# Reading a minibinder interface on a YbjN domain protein

The binder covers a surface of strands, helices and loops on a YbjN domain-containing protein from Sphingomonadales, a patch that mixes aromatic and aliphatic side chains with charged ones.

Target sequence: MRTGLSIAIALAAGALSAPVHAQSSAGVTLDELAAAMGEHTSGVNRNNNDDGDVFFTGDMTGTDGDTYGIVAVPRDCTGAVPRCSVVTIYANFSWGDVDHATLAKLIDYNDTKVRGRAYAFGDSVGVDYQVFLGDGAGESYLSARIGEFGGVLADFVSHMKQ

Starting minibinder, 81 residues: MPRIIENAKEEGLSLQEAFEAAFQSQLQSKEQRRALAEYVADLYKEEGKSEEALKLAKKASKYVRGINSELALEVFEEKLS

Computed backbone of the complex, before any changes:
Amino acid sequence: MRTGLSIAIALAAGALSAPVHAQSSAGVTLDELAAAMGEHTSGVNRNNNDDGDVFFTGDMTGTDGDTYGIVAVPRDCTGAVPRCSVVTIYANFSWGDVDHATLAKLIDYNDTKVRGRAYAFGDSVGVDYQVFLGDGAGESYLSARIGEFGGVLADFVSHMKQ
Amino acid sequence: MPRIIENAKEEGLSLQEAFEAAFQSQLQSKEQRRALAEYVADLYKEEGKSEEALKLAKKASKYVRGINSELALEVFEEKLS
């Protein structure tokens, strides 16, 4: 009648010593990226460009209360079920003539802001952010960065309107 | 103290957010780019995360190509190896 109790105690001790839960692998699957987008955007869509590369779109409310269309592009994707360790988040804005005054504002944004990278593309301006998903960083970290991009958008728009 | 580091402190960036800033910044001044990378590398060193930072820096330099990410990688390798 004594043997069962001793066995249970030994097994419990081993289980309690298990390491802190770690991400099973670095990065995110496409489904995890869609879920992270869905936590902060509405109307999440999975799309393909002309080369067949996947990208995601959704509408985000910035910290200024305005709504912005954003894009998330998975990069560094490997495996049969792709897991991606880099995600580019961006928004583009139709601008019209991207003149010298506009370019100077973009340069000033890049020279003063620690979040986001401003750019021009044709008749548009925009801002992007690269997320790097190292060991132990996955969907939760990505979701936080997507959520914080709402502040980047509000800051960029405010900066460009000056 | 370089303005960009003051701005980073004012924003309250997490360690990994600061990493992302160092590797994708488009600062015009090489002095400011180096200072930001050194500041962030020192943060990782203070937390005992030098190996993690070097691994992440090598990945970042592959996917954020350009003079800023190359400089940041150089600084990380100098300070953390």
């Amino acid at each position: 009648m004594r043997t069962g109790l001793s066995i249970a105690i030994a097994l419990a001790a081993g289980a309690l010593s298990a390491p802190v839960h770690a991400q099973s692998s670095a990065g995110v699957t496409l489904d995890e990226l869609a879920a992270a987008m869905g936590e902060h955007t509405s109307g999440v869509n999975r799309n393909n460009n002309d080369d067949g590369d996947v990208f995601f779109t959704g509408d985000m409310t910035g910290t200024d209360g305005d709504t912005y269309g954003i894009v998330a592009v998975p990069r560094d994707c490997t495996g049969a079920v792709p897991r991606c360790s880099v995600v580019t988040i961006y928004a583009n804005f139709s601008w019209g003539d991207v003149d010298h005054a506009t370019l100077a504002k973009l340069i000033d944004y890049n020279d003063t802001k620690v979040r986001g990278r401003a750019y021009a593309f044709g008749d548009s301006v925009g801002v992007d952010y690269q997320v790097f998903l190292g060991d132990g960083a996955g969907e939760s970290y990505l979701s936080a960065r997507i959520g914080e991009f709402g502040g980047v958008l509000a800051d960029f728009v405010s900066h460009m309107k000056q | 103290m370089p303005r960009i580091i003051e701005n980073a402190k004012e924003e309250g960036l997490s360690l990994q957010e600061a990493f992302e800033a160092a590797f994708q910044s488009q600062l015009q001044s090489k002095e400011q780019r180096r200072a930001l990378a050194e500041y962030v590398a020192d943060l990782y060193k203070e937390e005992g995360k030098s190996e993690e930072a070097l691994k992440l820096a090598k990945k970042a330099s592959k996917y954020v190509r350009g003079i800023n990410s190359e400089l940041a990688l150089e600084v990380f390798e100098e300070k953390l190896s």

All structures and outcomes here come from prediction, so real binding may differ. Each trial makes several swaps in the binder and is compared with the parent sequence, the best design up to that point.

## Trial 1

Q: What follows from Ile4→Val + Gln24→His + Tyr63→Gln, in helices 1, 2 and 4?

A: The variant ranks far lower. Val4 only grazes the target's Val114. His24 trades a hydrogen bond to the target's Gln130 backbone for one to Asp128, and Gln63 trades one to Asp76 for one to Ser85. Binder Arg3 and Glu20 also lose bonds, so the damage may be widely spread.

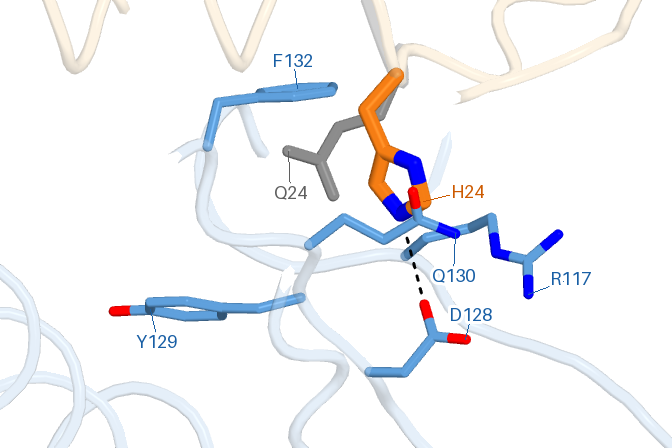
Gln24→His near target Arg117, Asp128 and Gln130, with the old side chain gray, the new one orange and target residues blue. Each close-up shows one of several predicted models, with close polar atoms joined by dashes; some don't hold up in repeat predictions, and the text doesn't count them.

## Trial 2

Q: How does Arg3→Tyr + Leu13→Ile + Lys55→Tyr fare?

A: It scores far below the parent sequence, with no reliable placement on the target. Arg3 and Lys55 formed salt bridges with the target's Asp111 and Asp135, which neutral tyrosines cannot replace. Isoleucine may also fit poorly where Leu13 rested against target Val114 and Arg115.

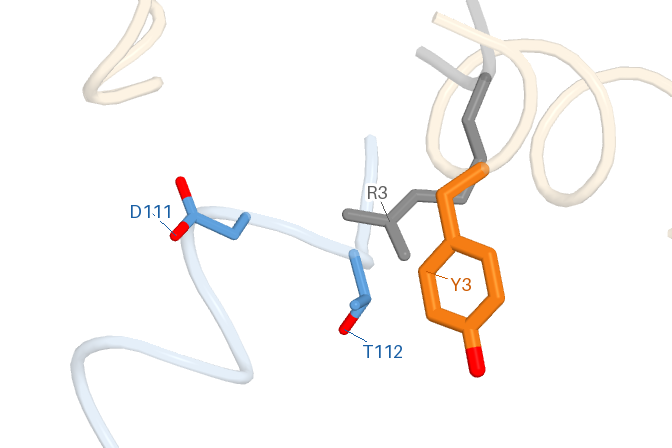
Arg3→Tyr beside target Asp111 and Thr112.

## Trial 3

Q: What is the effect of Ala8→Pro in helix 1 + Glu20→His + Phe23→Glu in helix 2?

A: Predicted affinity decreases sharply, and the binder's position becomes uncertain. Glu20 hydrogen-bonded to the target's Tyr129, Tyr141 and Phe132 backbone, a network histidine probably cannot reproduce. Ala8 and Phe23 had little target contact, but proline and a new charge could disturb the binder's fold.

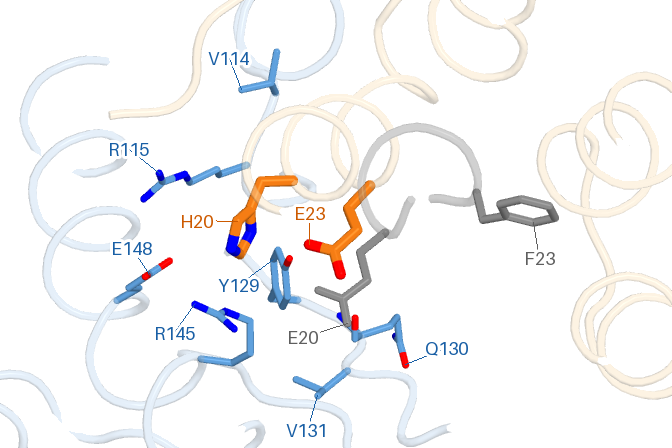
Glu20→His + Phe23→Glu, laid onto the parent's pose near target Arg115, Tyr129 and Arg145.

## Trial 4

Q: Where does Gln26→Ile + Leu27→Val + Lys59→Arg rank?

A: Lower than the parent sequence. In the loop after helix 2, Ile26 keeps contact with the target's Asn110 but loses Arg117, while the shorter Val27 hardly reaches Asp111. Arg59 in helix 4 moves its hydrogen bond from target Ser85 to the Leu133 backbone. Looser loop contacts may explain the decline.

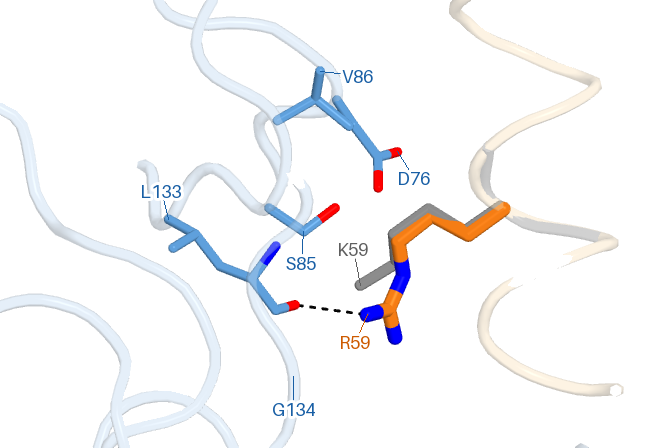
Lys59→Arg near target Ser85 and Leu133, with the old binder laid onto the new pose.

## Trial 5

Q: What comes of Leu27→Arg in that loop + Leu56→Ile in helix 4?

A: The modelled interaction gets weaker. Arg27 adds a hydrogen bond to the target's Asp111 backbone, and Ile56 sits closer to Gly134. Binder Arg3, however, loses its bonds to Asp111. The arginines might compete, though the contacts give no firm explanation.

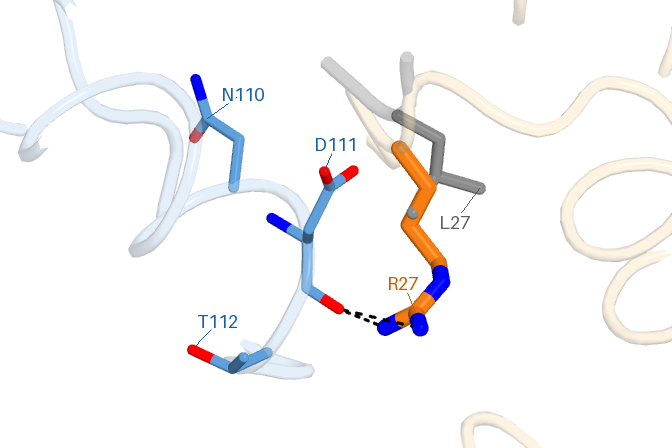
Leu27→Arg beside target Asn110, Asp111 and Thr112.

## Trial 6

Q: What happens with Gln16→Trp in helix 2 + Val64→Tyr just after helix 4?

A: The pair is predicted to destabilize the complex severely, leaving no trustworthy arrangement. Gln16 hydrogen-bonded to the target's Phe132 backbone, and Val64 nestled against Gln130 and Phe132. Either large ring could crowd this area.

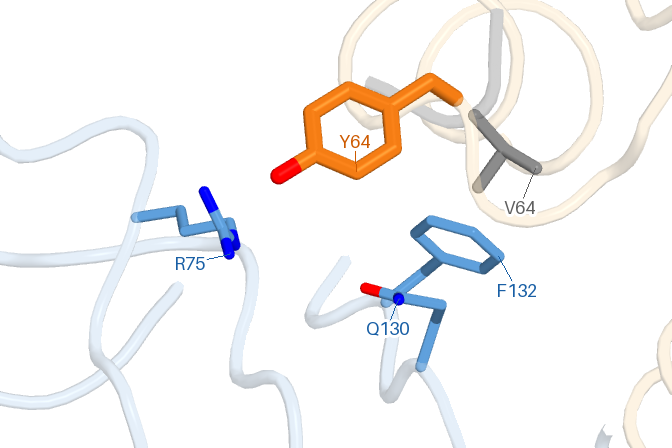
Val64→Tyr, laid onto the parent's pose near target Arg75, Gln130 and Phe132.

## Trial 7

Q: How does Gln16→Lys + Gln28→Lys compare?

A: It ranks higher and becomes the parent sequence. Lys16 gives up the bond to the target's Phe132 backbone but lies along Ala137 and Tyr141. Lys28, in a loop, keeps its backbone bond to target Asp111 and now leans against that residue too. Long, flexible, positive side chains plausibly suit these spots near acidic residues. Binder Arg3 again loses its bonds to Asp111, so they appear dispensable.

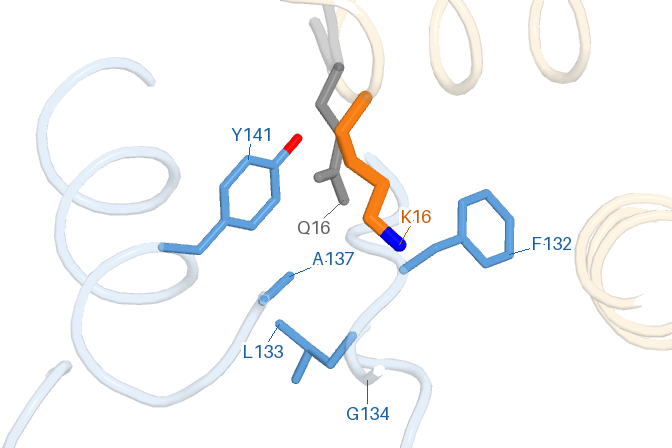
Gln16→Lys near target Phe132, Ala137 and Tyr141.

## Trial 8

Q: What results from Leu27→Val + Ser29→Asp + Tyr63→Val?

A: Predicted affinity increases, and all three swaps are carried forward. Val27 still meets the target's Asp111, while position 29 has no lasting contact before or after. Val63 loses tyrosine's hydrogen bond to target Asp76 but stays against Arg75, Asp76 and Val86. Binder Lys16 gains a bond to the Phe132 backbone, perhaps because a smaller residue at 63 lets the binder settle. Val27 also appeared in trial 4, so its own effect is unclear.

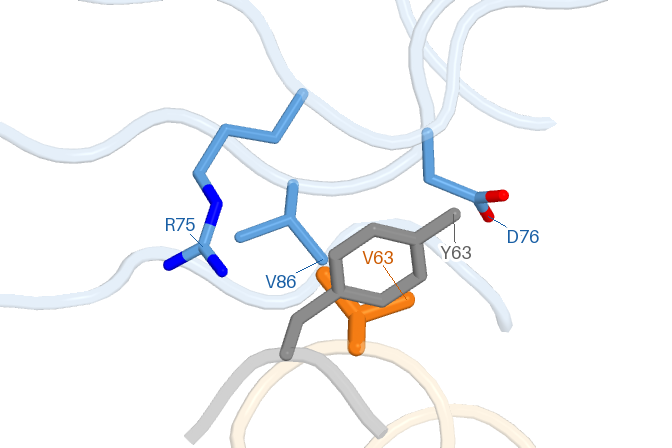
Tyr63→Val beside target Arg75, Asp76 and Val86.

## Trial 9

Q: What does Glu17→Ile + Glu20→His + Val27→Ala do?

A: The design falls far below the parent sequence, and no dependable complex emerges. Glu17 in helix 2 formed salt bridges with the target's Arg115 and Arg145, which isoleucine cannot make. Glu20's carboxylate goes too, and alanine offers target Asp111 less surface. The lost acids are the likeliest cause.

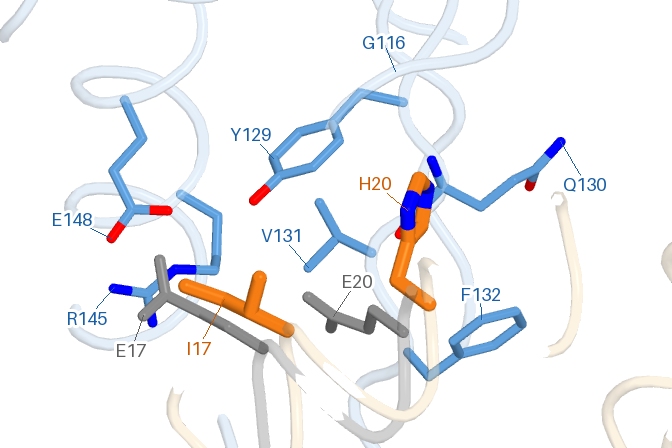
Glu20→His + Glu17→Ile near target Tyr129, Phe132 and Arg145.

## Trial 10

Q: And Glu17→Ser + Glu20→Phe?

A: The modelled interaction gets much weaker, with the binder's placement in doubt. Serine is short and uncharged, a poor match for the target's arginines. Phenylalanine could lie against target Tyr129 and Tyr141, but it cannot take over glutamate's hydrogen bonds.

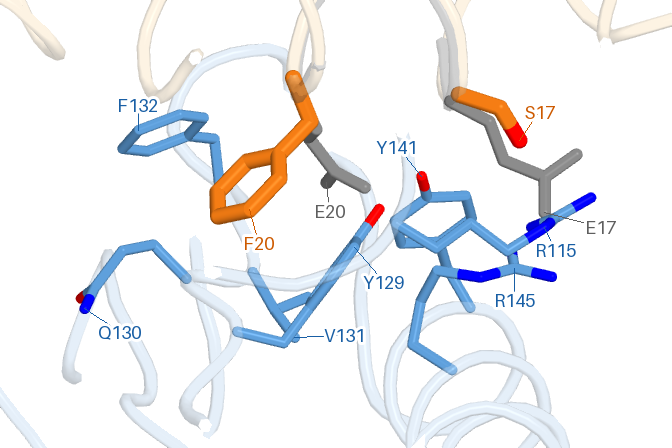
Glu20→Phe + Glu17→Ser, laid onto the parent's pose near target Arg115, Tyr129, Tyr141 and Arg145.

## Trial 11

Q: How does the binder respond to Ala8→Ser + Leu13→Val?

A: It ranks far lower and finds no convincing position. Ala8 only brushed the target's Val114, whereas Leu13, in the loop between helices 1 and 2, covered Val114 and Arg115. Valine, like isoleucine in trial 2, branches near the backbone and may lack leucine's fit. Serine could also weaken helix 1.

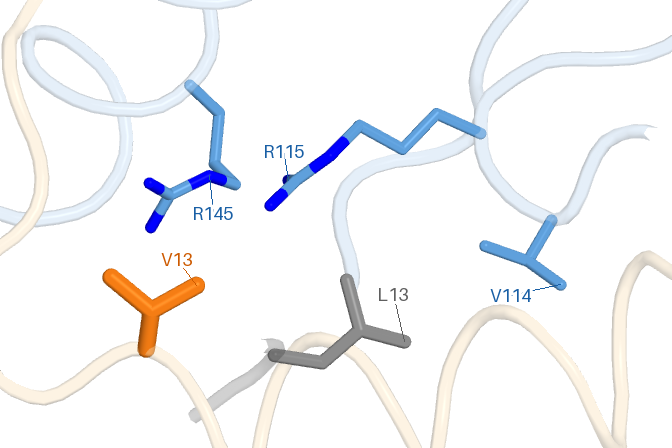
Leu13→Val, laid onto the parent's pose near target Val114, Arg115 and Arg145.

## Trial 12

Q: What is predicted for Glu20→Gly + Gln26→Glu + Leu56→Met?

A: A large decrease in predicted affinity, with no well-defined docking. Glycine removes Glu20's side chain and tends to loosen helices, making it the main suspect. The other swaps add a charge where Gln26 met target Asn110 and Arg117, and reshape the contact with Gly134 and Asp135.

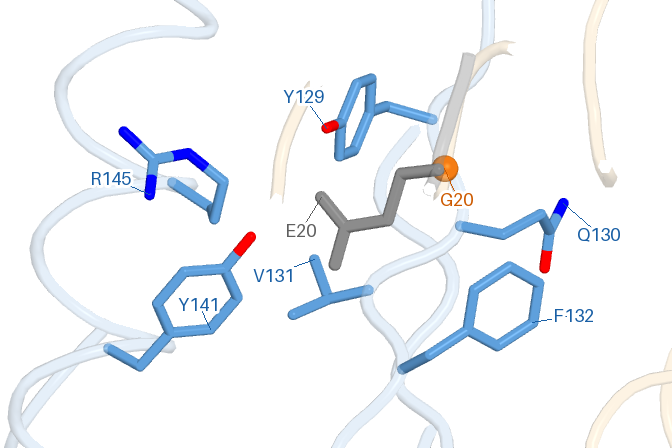
Glu20→Gly, laid onto the parent's pose near target Tyr129, Phe132 and Tyr141.

## Trial 13

Q: Where does Phe23→Tyr + Val63→Thr land?

A: It scores below the parent sequence. Tyr23 touches the target's Phe132 as phenylalanine did. Thr63 keeps target Asp76 and Val86 but loses Arg75. Each swap introduces a hydroxyl without a new hydrogen bond to the target, which may be costly in a nonpolar contact.

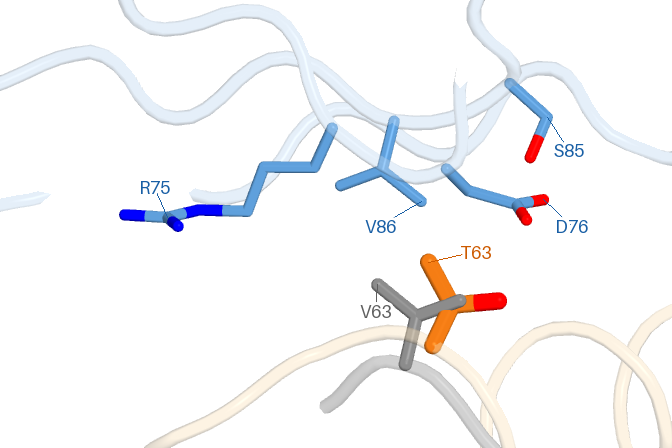
Val63→Thr near target Arg75, Asp76 and Val86.

## Trial 14

Q: What follows from Glu52→Lys in helix 4 + Val64→Leu?

A: The pair is predicted to stabilize the complex, giving a new parent sequence. Glu52 sat near the target's like-charged Asp135, and lysine removes that repulsion without making a lasting contact. Leu64 keeps target Gln130 and Phe132 and also reaches Val86, apparently filling space without the bulk of tyrosine. Either swap could account for the gain.

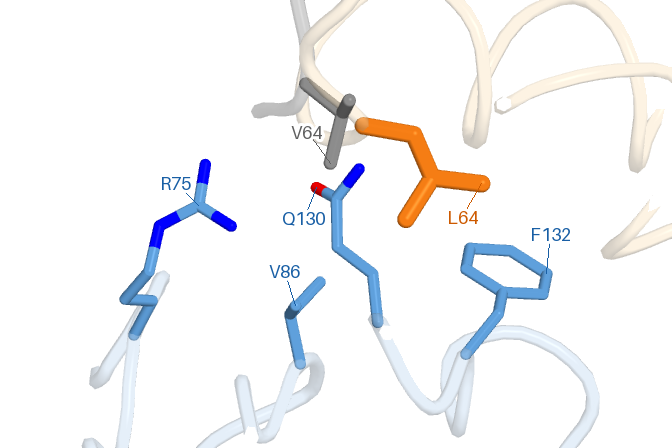
Val64→Leu among target Val86, Gln130 and Phe132.

## Trial 15

Q: How does Lys16→Ala + Glu20→Ile fare?

A: The modelled interaction gets far weaker. Lys16 had a salt bridge to the target's Asp135 and a hydrogen bond to the Phe132 backbone, whereas Ala16 merely touches Arg145. Ile20 rests against target Tyr129 and Gln130 but makes none of glutamate's hydrogen bonds. Nonpolar contact seems a poor replacement for these polar links.

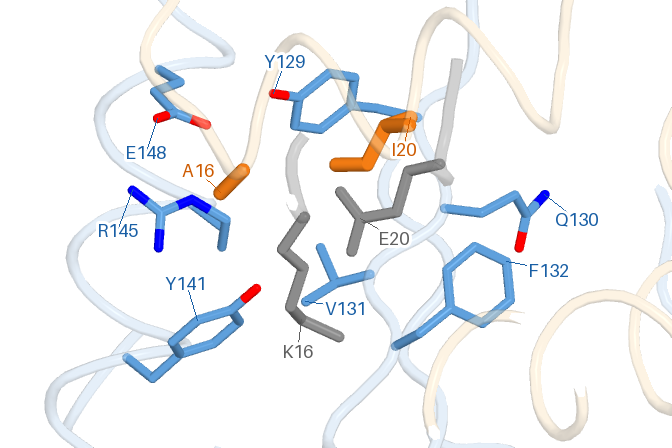
Glu20→Ile + Lys16→Ala near target Tyr129, Phe132, Tyr141 and Arg145.

## The resulting design

The best design comes from trial 14 and carries Gln16→Lys + Leu27→Val + Gln28→Lys + Ser29→Asp + Glu52→Lys + Tyr63→Val + Val64→Leu. It ranks far higher than the start, and its interface is predicted with confidence.

Final sequence: MPRIIENAKEEGLSLKEAFEAAFQSQVKDKEQRRALAEYVADLYKEEGKSEKALKLAKKASKVLRGINSELALEVFEEKLS

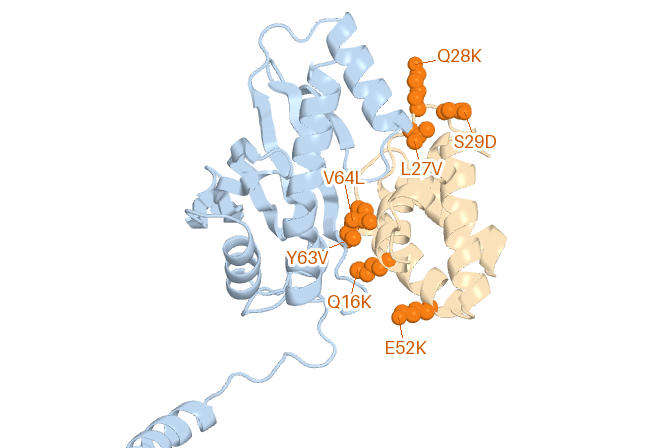
The whole final complex, with the target pale blue, the binder pale orange and side chains that differ from the start as orange spheres.

## What this target wants

No swap was tested alone, so these preferences are inferred. The predictions favor a polar anchor on binder helix 2: Glu20 bonding to the target's Tyr129, Tyr141 and Phe132 backbone, Glu17 pairing with Arg115 and Arg145, and Lys16 reaching Asp135. Every variant lacking Glu20 ranks far lower.

Around that anchor, they favor fitted nonpolar side chains: binder Leu13 against target Val114 and Arg115, and Val63 and Leu64 against Val86 and Phe132. Binder Gln24 and Gln26 are worth keeping beside target Gln130 and Arg117.

They argue against replacing the binder's Glu17 or Glu20, and against valine or isoleucine at 13, large rings at 16 or 64, polar residues at 63, and an acid at 52 facing the target's Asp135.